Interviewer: The target is Cell Wall Hydrolase from Arboricoccus pini, with this sequence: MFRHASRRLASHDLRSGLRNPLRFRRSFPTALTTIFVLILTAIGPARAADDQGQDRTVDLLARTIFHEASGEGRLGMIAVGWVVLNRTRDPSFPRSVADVVQERHGRACQWSWACATQREPHGTSWQRAQTIAAMMLKDPPPDPTNGAVWLQHAQASEPRWGFTVYKTARIGNHAFYGRNPVGDLDVATR

The starting minibinder is: QELDDRTRLELAIEIYEDFLRQVRRDSSSGRFADDPSSSGGSANEAYRRRFFEYLERFARKLQ

This is the structural model for those sequences.
């Protein structure tokens, strides 16, 4: 789990919930004391769960970038991340990053690392993938893939996917493909 | 914020430099005018402008 997301969110929301002086200016009969305890319990766990959900999403995106693009430059890493983000905005794919990364067709994972036994990522490329994933989930740089939702290694055979796709970019060692020619995508990426 | 604005700006600059290097490599290698995935100078120029605007947002935040 990334410690960055959990540190950012935990302290501010607890303070806000407890700073309403009008709720605490009256005498406290026994029944109000009971309600106070229940409110505090309900607020705390919800905040921790939100932080863990964001940490997991960053982690899953970072693992996808790492396994698909660890030998690429930073632009190539951004490009892989954008395929995941573009899928979340396409009705034919799952709506969340986590579901896109973990998507299966039958027994086949759509991202091969998700089905494989993997050692924990480490090293400079892993740290870079984590930083890029965090940046992309907050405020991503512009999409260099022109809206691509598919990719393959650039030396691979031309795709035979049984439906029309358009090559929208080549970045490093990857070719990227989308539903529309590049001209149509300029309006959609605004 | 978990990832502060200075770290994001530094990373964004590195990504922009990678883009410029790829454009230069494509030009010098003779890697085509007719590649369907490359819209030539128009698509590269549009991406450069959008990325520069993205960088300017961080510069304003850092003052």
């Amino acid at each position: 789990m990334f410690r960055h997301a959990s540190r950012r969110l935990a302290s501010h929301d607890l303070r806000s919930g407890l700073r309403n002086p009008l709720r605490f200016r009256r005498s406290f009969p026994t029944a109000l004391t009971t309600i106070f305890v229940l409110i505090l319990t309900a607020i705390g766990p919800a905040r921790a769960a939100d932080d863990q959900g964001q940490d997991r999403t960053v982690d899953l995106l970072a693992r996808t970038i790492f396994h698909e693009a660890s030998g690429e430059g930073r632009l190539g890493m951004i490009a892989v991340g954008w395929v995941v983000l573009n899928r979340t905005r396409d009705p034919s794919f799952p709506r969340s990053v986590a579901d896109v990364v973990q998507e299966r067709h039958g027994r086949a994972c759509q991202w091969s690392w998700a089905c494989a036994t993997q050692r924990e990522p480490h090293g400079t490329s892993w740290q870079r993938a984590q930083t890029i994933a965090a940046m992309m989930l907050k405020d991503p740089p512009p999409d260099p893939t022109n809206g691509a939702v598919w990719l393959q290694h650039a030396q691979a055979s031309e795709p035979r996917w049984g439906f029309t796709v358009y090559k929208t970019a080549r970045i490093g060692n990857h070719a990227f493909y989308g539903r529309n020619p590049v001209g149509d995508l300029d309006v959609a990426t605004r | 914020q978990e990832l502060d604005d200075r770290t994001r700006l530094e990373l964004a600059i590195e990504i922009y430099e990678d883009f410029l290097r790829q454009v230069r490599r494509d030009s010098s290698s003779g890697r085509f005018a007719d590649d369907p995935s490359s819209s030539g100078g128009s698509a590269n120029e549009a991406y450069r402008r959008r990325f520069f605007e993205y960088l300017e947002r961080f510069a304003r935040k850092l003052q």

Designer: Every structure and binding outcome here is computed, not measured.

Interviewer: Does the first candidate, L11K+D35E, improve or worsen predicted binding?

Designer: It worsens it. The binder's L11, in helix 1, rests against target R74, T131, I132 and M135, but lysine keeps only T131. Loop residue E35 gains a salt bridge to target K167, and the pose shifts. A charge probably suits leucine's largely nonpolar patch poorly. The starting design stays.

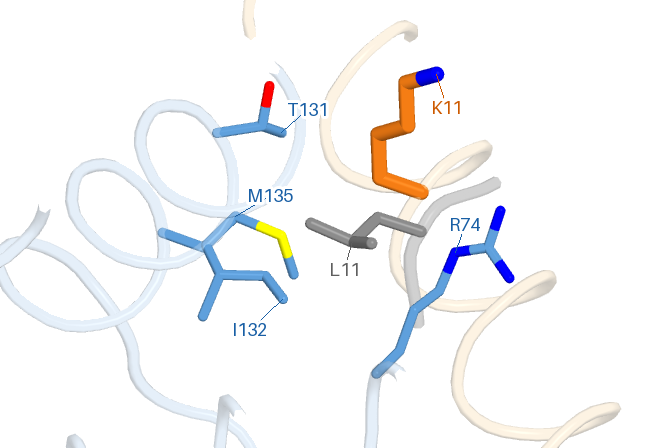
L11K near target R74, T131, I132 and M135, with the old side chain gray, the new one orange and target residues blue. The close-ups each come from a single predicted structure, whose polar contacts are dashed; the description keeps to bonds found in a majority of the models.

Interviewer: Is E14G+D18W+R31W+Y54I predicted to bind more tightly or loosely than the start?

Designer: Far more loosely, with no reliable placement on the target. The edits remove E14's salt bridge to target R74, D18's hydrogen bonds to the backbone of target R74 and L75, and Y54's ring from target D139 through P142. Any of these could matter.

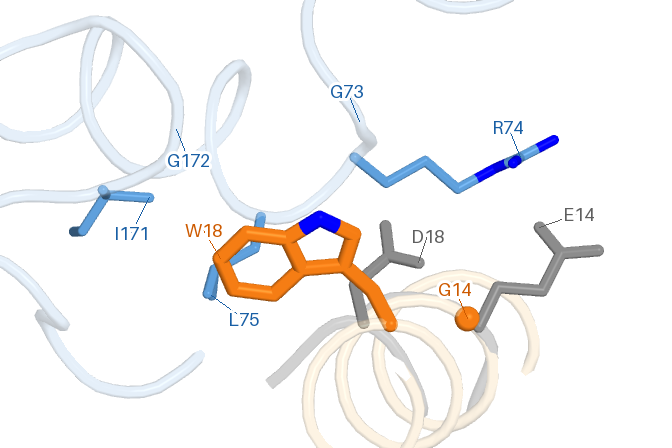
D18W and E14G overlaid on the earlier pose, near target R74 and L75.

Interviewer: Is S37A+Y54R expected to engage the target more strongly?

Designer: No, much less strongly. In helix 2, Y54 covers target D139, P140, P141 and P142 and hydrogen-bonds to the D139 backbone. Arginine keeps only P142, while A37 loses target K167 and T168, and the binder moves. Prolines pair well with aromatic rings, so I suspect the lost tyrosine.

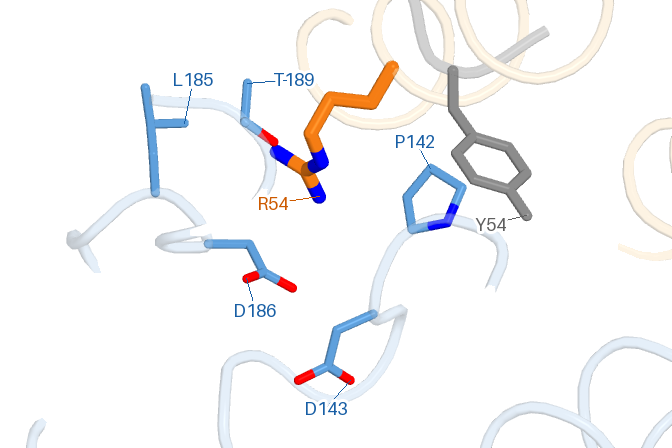
Y54R near target P142, D143 and D186.

Interviewer: Is E14R+I15L+R31Y+R57Q a poorer predicted binder than the start?

Designer: Yes, a poorer one. R14 replaces the salt bridge to target R74 with a second positive charge, and Q57 loses the bridge to target D139. L15 trades target L75 for M135, and Y31 reaches target I171 in an altered pose. Other binder residues form replacement bridges, so the cause is unclear.

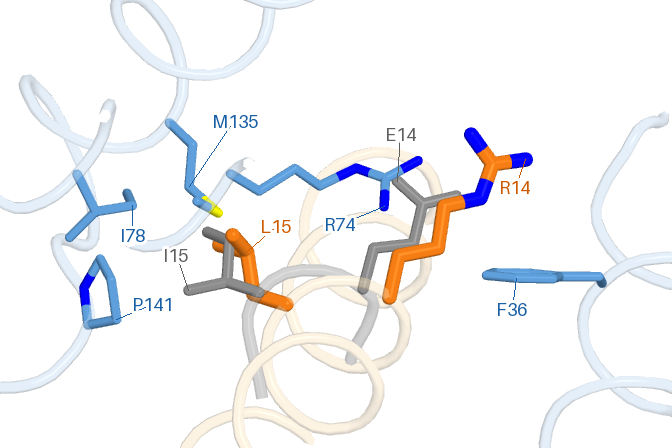
I15L and E14R near target R74, I78 and M135.

Interviewer: Which way does predicted binding move with E2N+I15W+D35S+S39D?

Designer: Downward. W15 gives up target L75 but spreads onto I132, M135 and P141, while the other new residues make no lasting contact. The pose changes, and the binder's L3 and L11 lose some packing. The bulky ring may displace its neighbors.

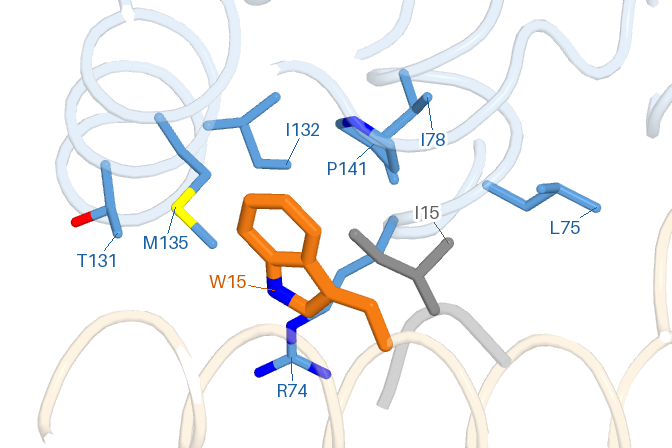
I15W among target R74, I78, I132, M135 and P141.

Interviewer: Does L11N+F19V+F51I+R57K help or hurt predicted binding?

Designer: It hurts badly. V19 still meets target L75 and K57 keeps the bridge to target D139. But the binder shifts, N11 only grazes leucine's old patch, and I51 scarcely reaches target P141 and P142, where phenylalanine packed. Thinner nonpolar contact on both helices is a plausible cause.

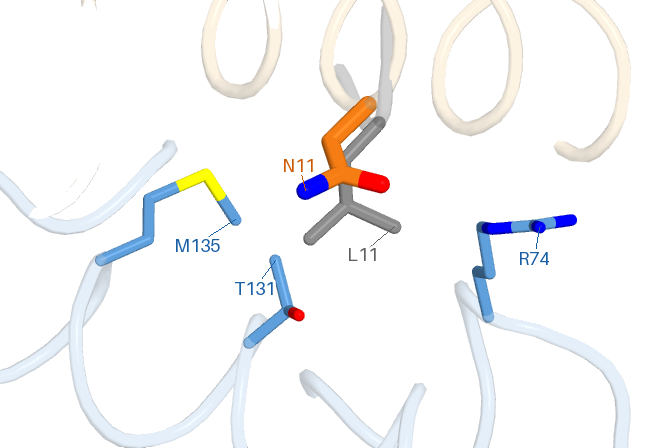
L11N near target R74, T131 and M135.

Interviewer: Does E14L+Y47I give a tighter or looser predicted binder?

Designer: Tighter, and it becomes the best design so far. L14 loses the salt bridge but still lies against target R74, whose long stem can accommodate a nonpolar partner. I47 keeps target P144, giving up P142 and D143. Meanwhile the binder's R8 gains hydrogen bonds to the backbone of target M135, K138 and D139. The helices may sit better, though neither edit can be credited alone.

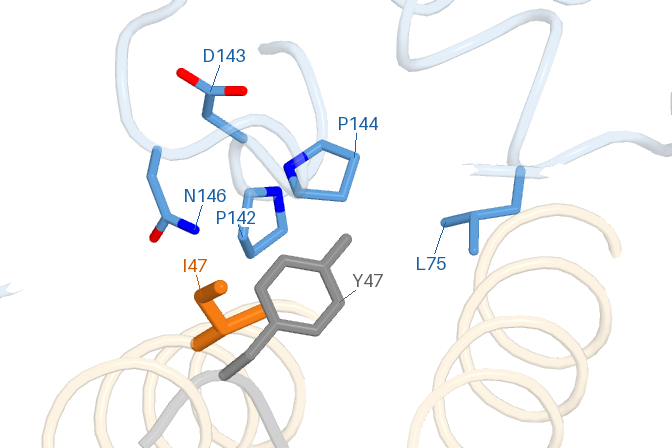
Y47I near target P142, D143 and P144.

Interviewer: Building on that, should R8T+Y54M engage the target more strongly?

Designer: No, predicted strength is about the same, so neither edit is kept. T8 loses those hydrogen bonds but still touches target M135. M54 retains target D139 and P141, and the binder's F51 picks up P141 too. Flexible, nonpolar methionine may partly stand in for the ring.

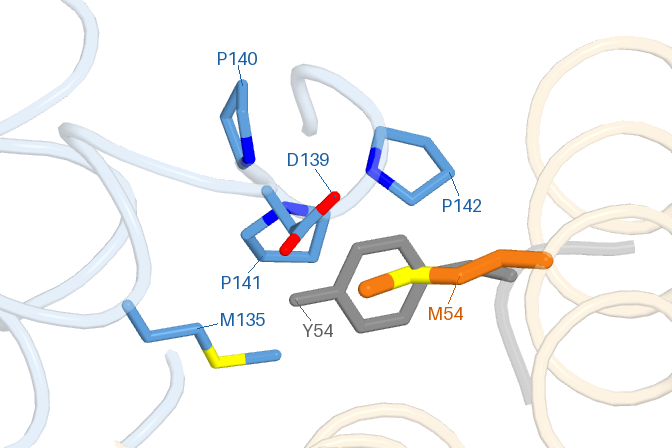
Y54M beside target M135 and D139 through P142.

Interviewer: Is R8I+D18P a poorer predicted binder than the best design so far?

Designer: Yes, far poorer, and its position on the target is uncertain. Isoleucine cannot make R8's side-chain hydrogen bonds, but losing those was just tolerated. Proline is the likelier problem: it removes D18's bonds to target R74 and L75 and tends to break a helix.

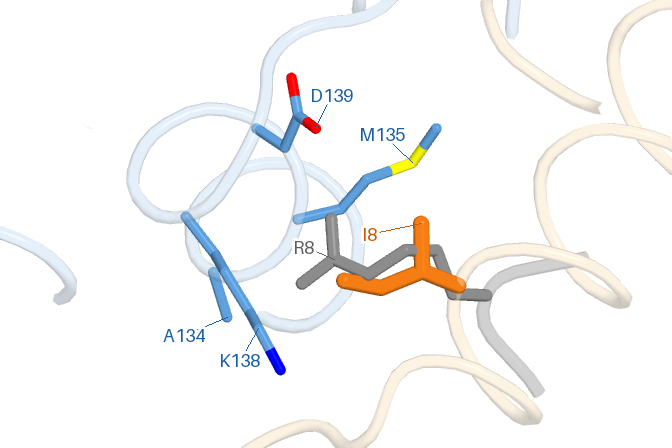
R8I near target M135, K138 and D139.

Interviewer: What direction does the prediction take for F32L+P36A+F51V+F58Y?

Designer: Sharply downward. Neither loop position holds the target before or after. V51 still meets target P142, and Y58 adds a hydrogen bond to target D139, though the binder's R8 loses its packing on target M135. The contacts explain little here. Valine may support helix 2 less well than phenylalanine.

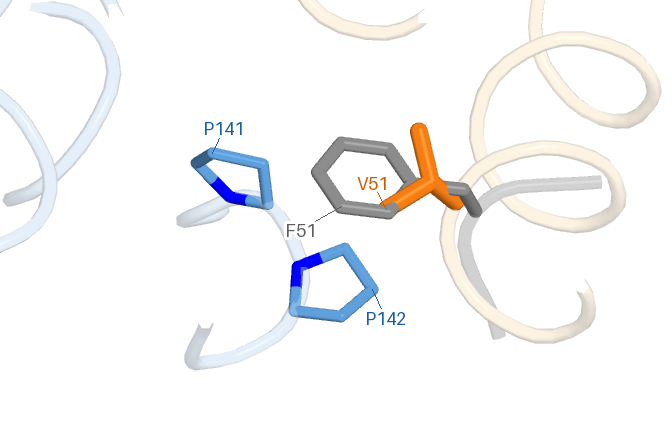
F51V beside target P141 and P142.

Interviewer: Does R8N+F19Y+Q22N+A43I improve or worsen the predicted binding?

Designer: It worsens it greatly. N8 loses arginine's hydrogen bonds, Y19 stays on target L75, N22 gains contact with target L75, R170 and I171, and I43 remains peripheral. The binder moves, parting its E2 from target K138 and its L3 from target M135. No single edit clearly accounts for that.

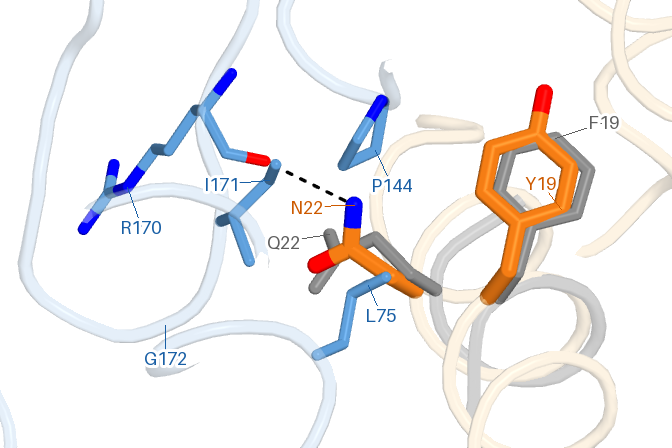
Q22N and F19Y near target L75, R170 and I171.

Interviewer: Would Q22H+S37A+G40Q+F58L be expected to bind more tightly or loosely?

Designer: More tightly, so these edits join E14L+Y47I in the best design so far. Q22 only brushed the target, whereas H22 packs against target L75 and I171. A37 makes no steady contact, and Q40 and L58 make only faint ones. The binder's D18 exchanges its backbone bonds for a salt bridge to target R74. Histidine's ring may suit that nonpolar spot, and alanine and glutamine may steady helix 2, but their contributions cannot be separated.

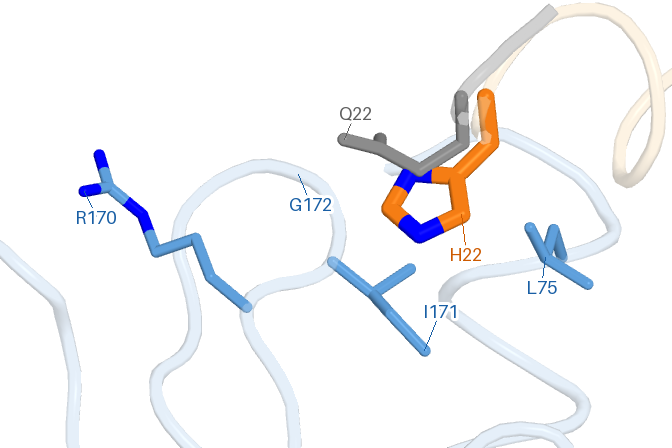
Q22H near target L75, R170 and I171.

Interviewer: Will A12V+F19Q strengthen the modelled engagement?

Designer: No, it is much weaker, with no dependable pose. Both original residues lie in helix 1 and make only slight contact, A12 with target M135 and F19 with target L75 and P144. Perhaps they support the binder's own fold, which a branched valine or polar glutamine could upset.

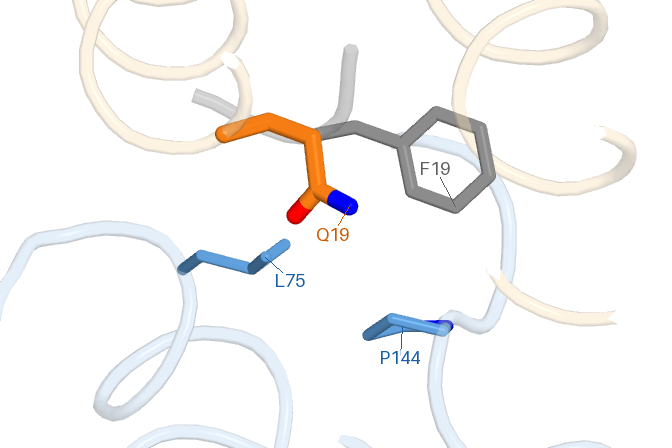
F19Q near target L75 and P144.

Interviewer: Is L14N+D18T+R50M+K61G expected to bind more poorly than the best design so far?

Designer: Yes, much more poorly. N14 hydrogen-bonds to target R74 instead of packing against it, and T18 trades the R74 salt bridge for contact with target L75. M50 keeps target P142 but loses R190, and G61 loses a bridge to target D139. The weakened hold on R74 may be central.

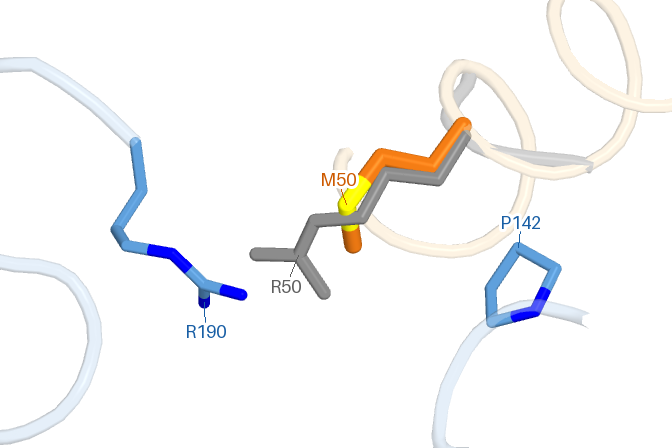
R50M near target P142 and R190.

Interviewer: Does S29E+S39A move predicted binding up or down?

Designer: Neither, so it is not adopted. Position 29 stays clear of the target, and A39 in helix 2 settles onto target V182, which serine only skimmed. That small nonpolar contact seems to add little.

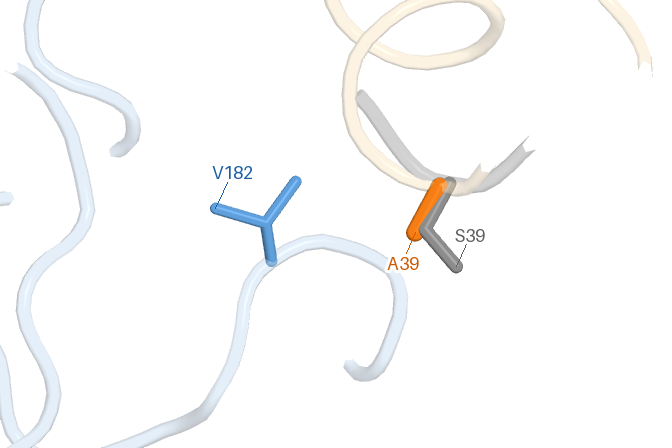
S39A beside target V182.

Interviewer: Does R8S+F32P+S39A+R50A improve or worsen predicted binding?

Designer: Neither; it looks neutral and is not kept. S8 loses arginine's backbone bonds, P32 leaves target K167, A169 and R170, and A50 keeps target P142 but not R190. A39 hardly reaches target V182. The binder's L3 and D5 gain a hydrogen bond and a salt bridge, respectively, to target K138, which may compensate.

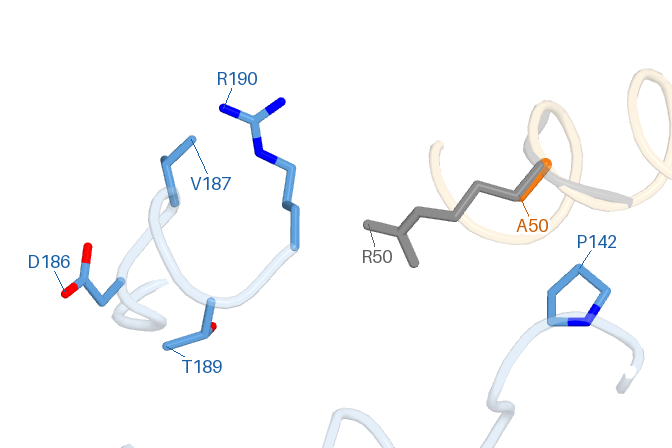
R50A near target P142 and R190.

Interviewer: Is D18M+F32W+Q40V+Y54I predicted to be tighter or looser than the best design so far?

Designer: Far looser, with no trustworthy pose. Methionine cannot form D18's salt bridge to target R74, and isoleucine lacks Y54's broad ring against the target's prolines. Those are my main suspects, although the loop's F32 and helix 2's Q40 change too.

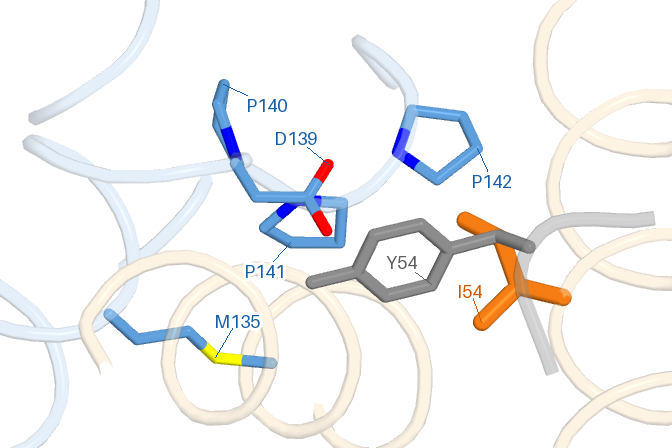
Y54I overlaid on the earlier pose, near target M135 and D139 through P142.

Interviewer: Which design comes out best overall?

Designer: The one carrying E14L+Q22H+S37A+G40Q+Y47I+F58L, which has a confidently modelled interface and is predicted to bind better than the start: QELDDRTRLELAILIYEDFLRHVRRDSSSGRFADDPASSQGSANEAIRRRFFEYLERLARKLQ

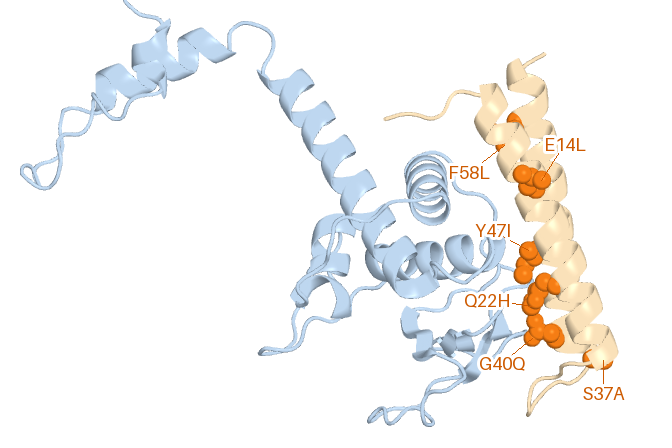
The final complex, with the target pale blue, the binder pale orange and changed side chains as orange spheres.

Interviewer: What does this target want from a binder?

Designer: The predictions favor nonpolar packing bordered by salt bridges, with the caveat that edits always came in groups. On helix 1, they favor L11 against target M135, I15 against target R74, I78 and M135, and L14 and acidic D18 at target R74. H22 suits target L75 and I171. On helix 2, they favor I47 at target P144 and aromatic F51 and Y54 along the neighboring prolines, with basic R57 and K61 beside target D139. Methionine is tolerated at 54, and the binder's R8 and R50 appear replaceable by some small residues.

They disfavor polar residues at binder position 11, tryptophan at 15, isoleucine or valine at 51, and isoleucine or arginine at 54. D18 and F19 look best left alone, since every candidate replacing either is predicted to bind far worse.